The target was a bacterial RelE/ParE family toxin from a type II toxin-antitoxin system.

Its sequence: MRYEVVITRSAERELKSLSVAVAQRIGDRLRALANGQHPGQARRLKGSANFRLRVGDYRVIYTVEDQSRRVTILAIGHRRDVYKDR

The starting binder, a nanobody numbered sequentially along its chain: QVQLVESGGGLVQAGGSLRLACIASGRTSSIKSMAWFRQAPGKEREFVAAILYLLGITYYGESVKGRFTISRDNAKNTVYLQMNRLKPEDTAVYFCAAEVKRLRFSPNERNYNFWGQGTQVTVSS

Structure prediction before any mutation:
């Protein structure tokens, strides 16, 4: 059984602004999430249901809803530009 | 508005291969993903495979994983379904579908906005 992965419009715009190489590496990690593989470098953010996944100098913020088998990609940003509302 | 036309269906013996094509026209720049669905007589429509345009990520239904490959020719607005090691159970009308609203991997047919008319695939034993 696989997960549905939904990419928010905000995260889509952030993906489009990245180099092809970085976007592809992020895409490979998203494929793993869609296949139900929870990467070991993902960390649950303190005090929230959000997860953080590192890809080079970038971070991907996402949620997992296990009952609906859905992953939502909320934000993608450079690790120095920490998103405040996660 | 997007128009989708499937081709490449036909009759093939079990163990054989076919390659389906889905050609998109119209506002093709709005497409975020393409998928194949199939429907056998008396059954509900079943998800087969999808490809996300932005990332090139592919996703497969359990019954076809390892046998079918979805791919895209970026220059020609065409998505292919390579079907190998075909079984009689693969006999169905195959539909191409496009999603234009949101970038997602989704097996749910309700998320797809535009549909082709379908192409028949018949696998004889």
């Amino acid at each position: 059984m696989r997960y549905e992965v939904v990419i928010t419009r905000s995260a889509e715009r952030e993906l489009k602004s990245l180099s092809v190489a970085v976007a592809q590496r992020i895409g490979d990690r998203l494929r793993a999430l869609a296949n139900g593989q929870h990467p070991g470098q993902a960390r649950r953010l303190k005090g929230s249901a959000n997860f953080r996944l590192r890809v080079g100098d970038y971070r991907v913020i996402y949620t997992v809803e296990d009952q609906s088998r859905r992953v939502t990609i909320l934000a993608i940003g450079h690790r120095r530009d920490v998103y405040k509302d996660r | 508005q997007v128009q989708l036309v499937e081709s490449g269906g036909g009759l093939v013996q079990a163990g054989g291969s076919l390659r389906l094509a889905c050609i998109a026209s119209g506002r093709t720049s709005s497409i975020k993903s393409m998928a194949w669905f199939r429907q056998a007589p008396g059954k509900e429509r079943e998800f087969v495979a999808a490809i996300l345009y932005l990332l090139g990520i592919t996703y497969y239904g359990e019954s076809v994983k390892g046998r079918f490959t979805i791919s895209r020719d970026n220059a020609k607005n065409t998505v292919y379904l390579q079907m190998n090691r075909l079984k009689p159970e693969d006999t169905a009308v195959y539909f191409c579908a496009a999603e234009v609203k949101r970038l997602r991997f989704s097996p749910n047919e309700r998320n797809y906005n535009f549909w082709g008319q379908g192409t028949q695939v018949t696998v004889s034993s």

Every structure and every effect on binding here was a computed prediction, presumably a reasonable guess, and none was measured.

The first trial put histidine in place of Phe105, in the binder's CDR3 loop, and it scored far below the starting design, our reference. Phenylalanine had rested against the target's Val5, Leu30 and Ala34, with a backbone hydrogen bond to Val5. Histidine gave no reliable pose to inspect, but a more polar ring probably suited this greasy patch poorly.

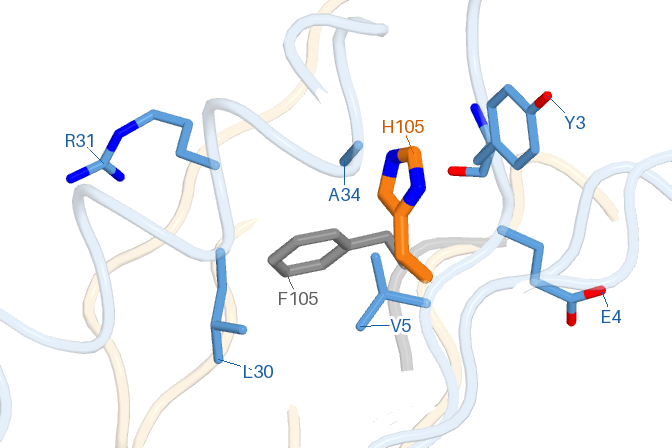
Histidine (new side chain, orange) in place of Phe105 (old, gray), with target residues including Val5, Leu30 and Ala34 in blue. Each close-up shows one of several predicted models, with close polar atoms joined by dashes; the text counts only contacts that most of the models share.

Next came tyrosine in place of Lys101, also in CDR3, and predicted affinity was about the same. Lysine had only grazed the target's Arg9, and tyrosine found no lasting contact. The position seemed to contribute little, and the reference stayed.

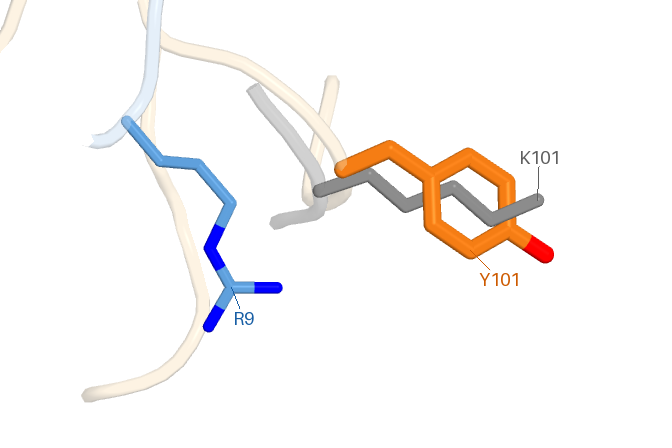
Tyrosine in place of Lys101, with the target's Arg9.

The third trial combined two CDR3 swaps, serine in place of Phe105 and lysine in place of Ser106, and it underperformed badly in silico. The old residues had covered the target's Val5, Leu30, Ala34 and Glu4, and the new complex could not be placed with confidence. Losing the hydrophobic ring was a plausible cause, though either swap could have contributed.

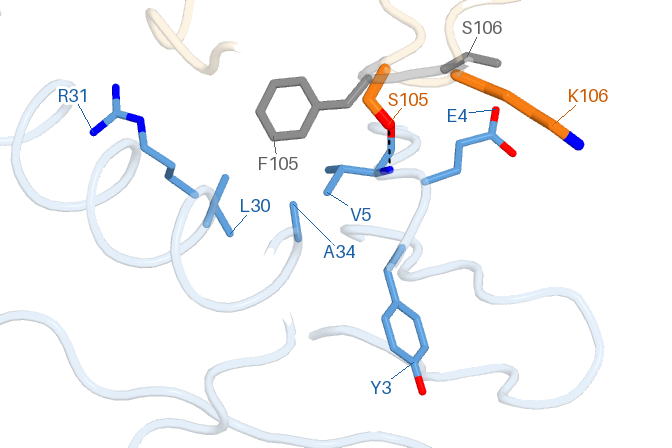
Serine in place of Phe105 and lysine in place of Ser106, with target residues including Glu4, Val5 and Leu30.

With tyrosine in place of Arg102 and, again, lysine in place of Ser106, predicted affinity was lower than the reference's. These CDR3 residues had lain against the target's Val6 and Glu4, respectively. You might think a lysine would welcome a nearby glutamate, but the pose was too uncertain to show any pairing, and the blame could not be divided.

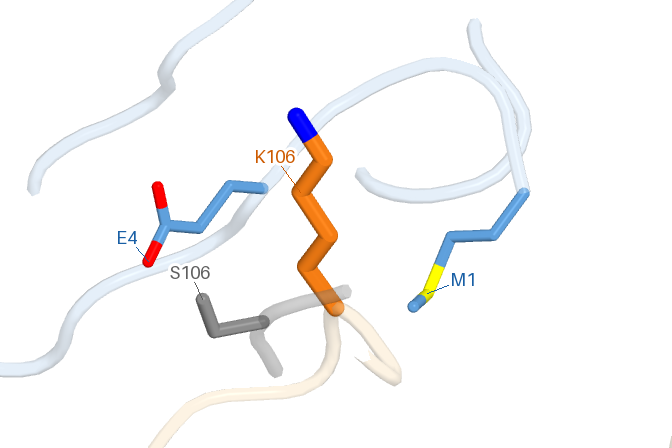
Lysine in place of Ser106, with the target's Met1 and Glu4.

Over in CDR1, glutamine in place of Lys32 was expected to reduce affinity sharply. Lysine had formed a salt bridge with the target's Glu12, while also sitting near the positive charge of the target's Lys16. No dependable pose emerged with neutral glutamine. In this design, the attraction apparently counted for more than the repulsion.

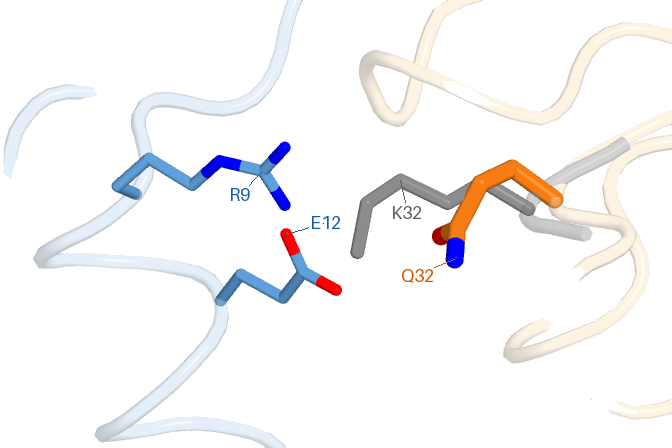
Glutamine in place of Lys32, with the target's Arg9 and Glu12.

Methionine in place of Arg102, back in CDR3, scored about level with the reference. Arginine had leaned on the target's Val6 and brought its charge close to the target's Arg9. Methionine kept the Val6 contact without that charge, so the repulsion had probably cost little. The swap was not kept.

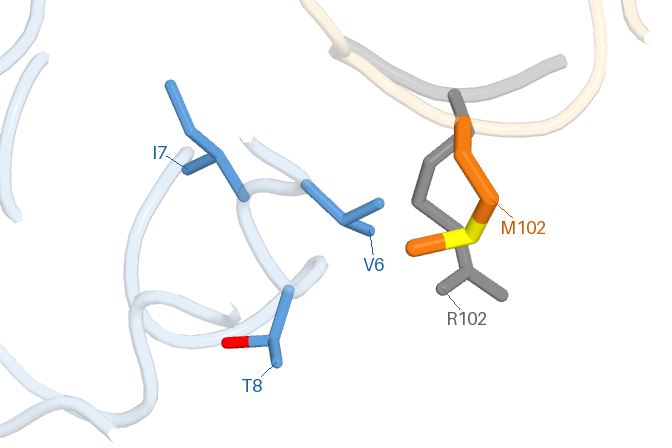
Methionine in place of Arg102, with the target's Val6, Ile7 and Thr8.

In CDR2, serine in place of Leu54 left predicted affinity essentially unchanged. Leucine had touched Leu15 and Lys16 on a target helix. Serine gave up Leu15, retained Lys16 and made a hydrogen bond to the target's Glu12, while the binder's Arg104 settled against the target's Glu4. A polar contact may have paid for a hydrophobic one. Leucine stayed.

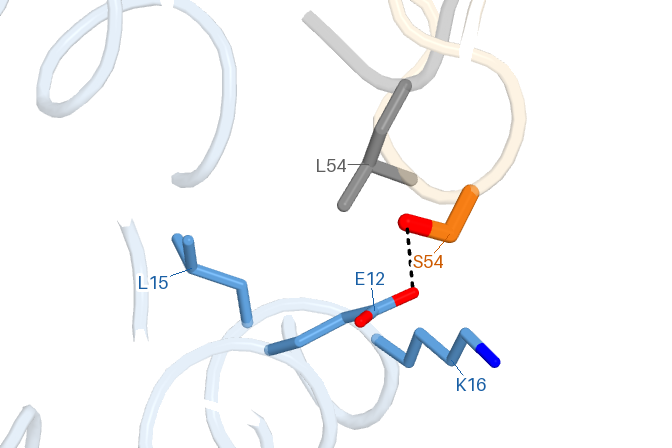
Serine in place of Leu54, with the target's Glu12, Leu15 and Lys16.

The eighth trial paired glutamine in place of Lys32 with phenylalanine in place of Leu103, in CDR3, and scored far below the reference. Leucine had sat against the target's Ile7 and Glu12, its backbone bonded to that of Ile7, and lysine had paired with Glu12. The new contacts could not be trusted. Since the glutamine swap alone had already been very costly, this told us little about phenylalanine.

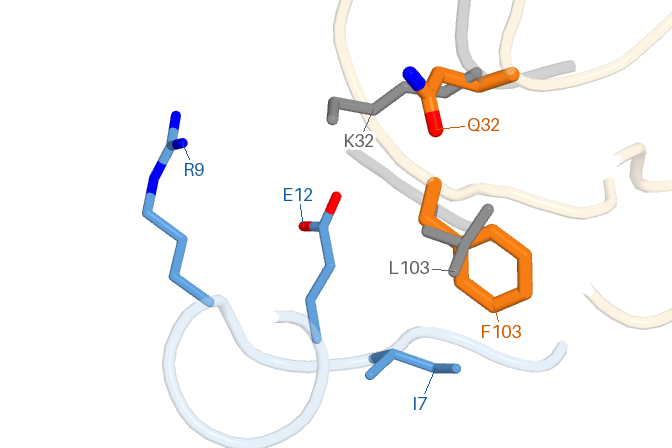
Glutamine in place of Lys32 and phenylalanine in place of Leu103, with the target's Ile7, Arg9 and Glu12.

Isoleucine in place of Phe105 outperformed the starting design in silico and became the new reference. This CDR3 residue kept its backbone hydrogen bond to the target's Val5, but traded packing against Val5, Leu30 and Ala34 for the target's Met1. Next door, the binder's Ser106 gained a hydrogen bond to the target's Glu4, and the binder's Pro107 met that same glutamate. A smaller side chain that was still hydrophobic may have let the loop seat more closely.

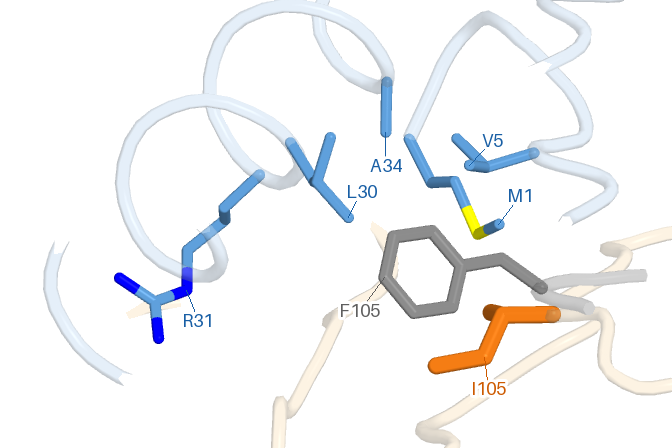
Isoleucine in place of Phe105, with target residues including Met1, Val5 and Leu30.

On that background came tyrosine in place of Ile57, in CDR2, and predicted affinity was higher. Isoleucine had contacted the target's Gly27 and Arg31. Tyrosine spread across the target's Leu15, Ala23, Gly27 and Leu30, and hydrogen bonded to the backbone of Ala23. That reach between helices presumably outweighed two losses: the binder's Leu55 left Ala23, and its Lys32 lost the salt bridge to the target's Glu12. So that bridge was not needed in every setting. This design became the reference.

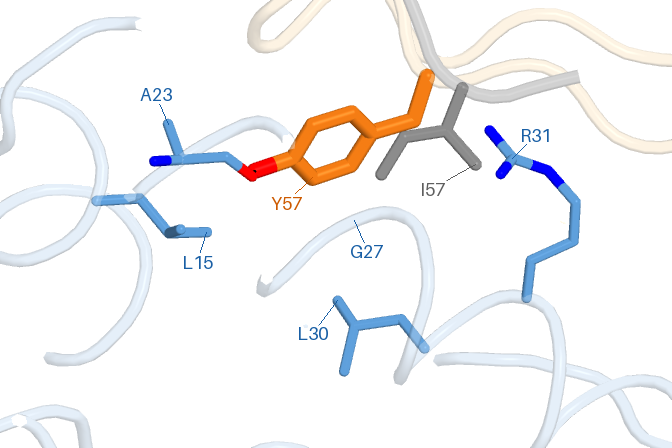
Tyrosine in place of Ile57, with the target's Leu15, Ala23, Gly27, Leu30 and Arg31.

Methionine in place of Ile105, in CDR3, scored below that reference. It preserved the contact with the target's Met1 and the backbone bond to Val5, and added the target's Leu30, while the binder's Lys32 regained its salt bridge. But the pose shifted, taking the binder's Phe47 off Met1 and its Tyr59 off the target's Arg31 and Ala34. Shape seemed to matter here as well as hydrophobicity.

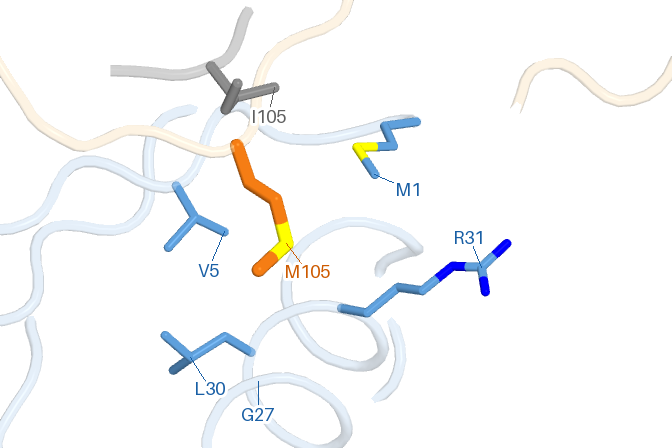
Methionine in place of Ile105, with target residues including Met1, Val5 and Leu30.

The twelfth trial, phenylalanine in place of Leu52 in CDR2, was expected to reduce affinity greatly. Leucine had hardly reached the target's Ile7, whereas the ring pressed against it, and the binder's Lys32 bridge returned. However, the binder's Ser106 lost its hydrogen bond to the target's Glu4, and its Pro107 left the target's Tyr3. The added bulk may have disturbed the seating of CDR3.

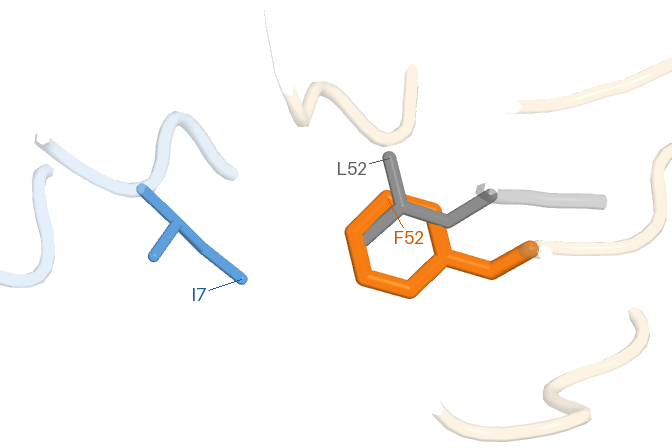
Phenylalanine in place of Leu52, with the target's Ile7.

Isoleucine in place of Leu54, further along CDR2, heavily underperformed the reference in silico. Both isomers touched the target's Glu12, Leu15 and Lys16, so the local contacts did not explain it. The whole pose moved, however: the binder's Phe47 and Ile105 came off the target's Met1, and its Tyr59 off the target's Ala34. Gains at the binder's Lys32, Leu55 and Arg104 apparently could not compensate.

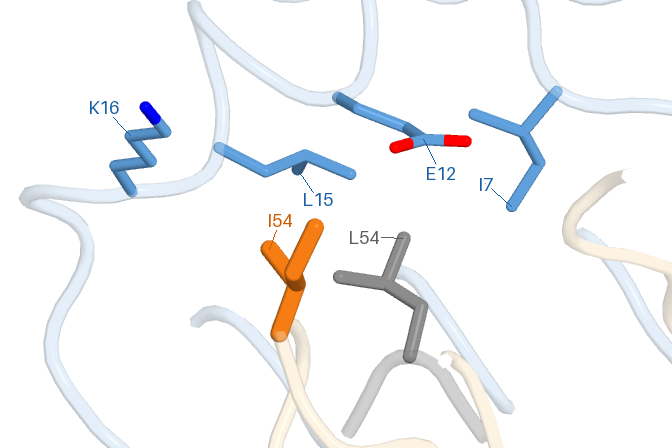
Isoleucine in place of Leu54, with the target's Ile7, Glu12, Leu15 and Lys16.

Then came two CDR2 swaps, valine in place of Leu52 and threonine in place of Tyr57, which together were expected to enhance affinity. Valine lost leucine's faint touch on the target's Ile7, and threonine exchanged tyrosine's broad footprint for the target's Arg31. Elsewhere, the binder's Lys32 recovered its salt bridge, its Leu55 reached the target's Gly27, and its Ile105 reached the target's Leu30. Meanwhile the binder's Phe47, Leu54 and Tyr59 let go of the target's Met1, Glu12 and Arg31, respectively. Smaller side chains perhaps let their neighbours fit better, but neither swap could be credited alone. Both entered the reference.

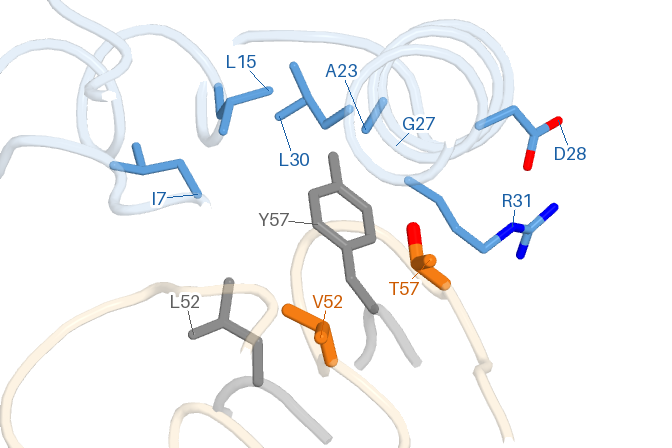
Valine in place of Leu52 and threonine in place of Tyr57, with target residues including Ile7, Gly27 and Arg31.

With isoleucine in place of Leu103, in CDR3, predicted affinity held about steady. Either side chain lay against the target's Ile7 and Glu12, and the backbone bond to Ile7 survived. The binder's Ile105 picked up the target's Ala34, while its Lys32 drew near the like charge of the target's Lys16. Those effects may have cancelled, and the reference stood.

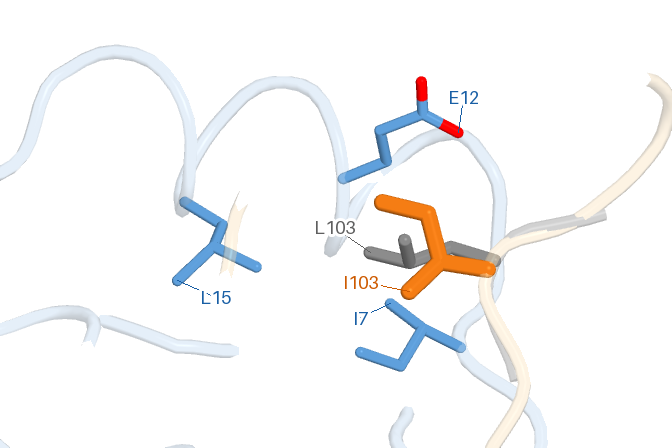
Isoleucine in place of Leu103, with the target's Ile7, Glu12 and Leu15.

Phenylalanine in place of Tyr59, in CDR2, roughly matched the reference in silico and was not carried forward. Both rings rested on the target's Met1, suggesting that the hydroxyl added little. The binder's Lys32 again approached the target's Lys16, at no evident cost.

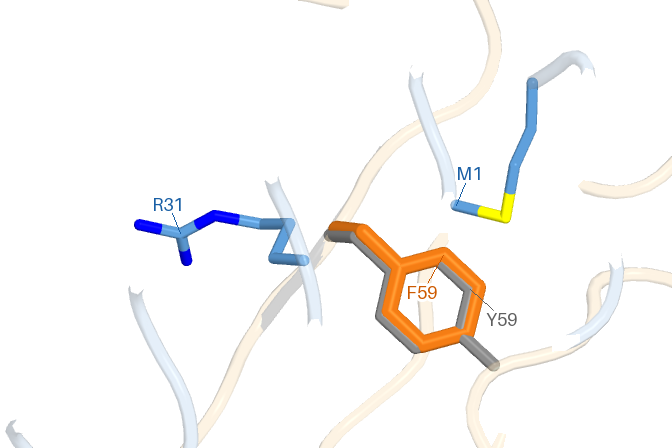
Phenylalanine in place of Tyr59, with the target's Met1 and Arg31.

Isoleucine in place of Leu54 was then tried again, now beside the binder's Val52 and Thr57, and it scored about even with the reference. Both isomers contacted the target's Leu15 and Lys16, and leucine was retained. Notice that this same swap had been very costly before. The slimmer CDR2 may have had more room for a side chain that branches near the backbone.

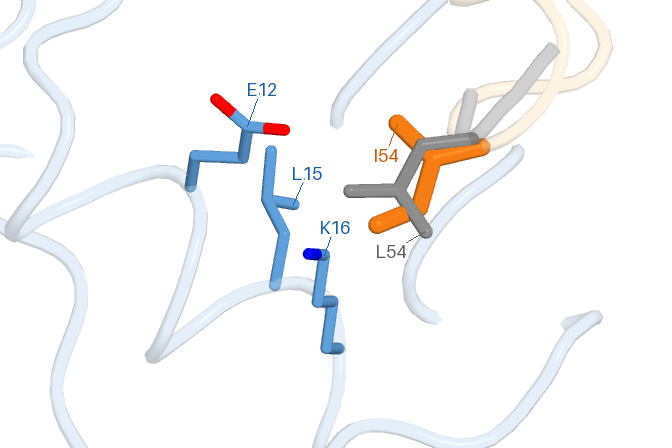
Isoleucine in place of Leu54, with the target's Glu12, Leu15 and Lys16.

The best design overall came from the fourteenth trial, and it scored far above the start, with a confidently predicted interface. It carried valine in place of Leu52, threonine in place of Ile57 and isoleucine in place of Phe105.

Its sequence: QVQLVESGGGLVQAGGSLRLACIASGRTSSIKSMAWFRQAPGKEREFVAAIVYLLGTTYYGESVKGRFTISRDNAKNTVYLQMNRLKPEDTAVYFCAAEVKRLRISPNERNYNFWGQGTQVTVSS

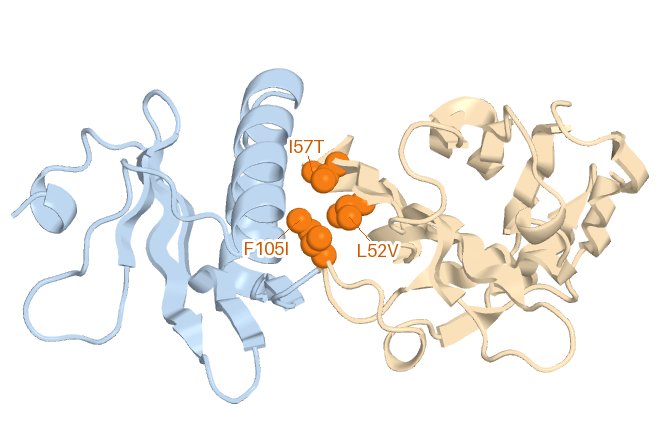
The whole final complex, with the target in pale blue, the binder in pale orange and side chains that differ from the start as orange spheres.

So what did this target want from a binder? The predictions favored a CDR3 laid along the target's strand, with backbone hydrogen bonds from the binder's Leu103 and Ile105 to the target's Ile7 and Val5. Binder position 103 accepted leucine or isoleucine. Position 105 did best with compact, branched isoleucine, which ended up among the target's Met1, Leu30 and Arg31. The target's Glu4 was met by a salt bridge from the binder's Arg104 and hydrogen bonds from its Ser106 and Asn111, while the target's Met1 was covered by the binder's Pro107 and an aromatic ring at 59.

Along the helices, the predictions favored a positive lysine at binder position 32, facing the target's Glu12, and a modestly sized CDR2. The binder's Leu54 and Leu55 covered the target's Leu15, and its Thr57 and Thr58 engaged the target's Arg31. Tyrosine served well at 57, but threonine there together with valine at 52 served better.

In the binder, they argued against polar residues or methionine at 105, neutral glutamine at 32 and a bulky ring at 52. They also cautioned against judging a swap by its own contacts alone, since a local gain could come with losses elsewhere, and the same swap could fare very differently beside different neighbours.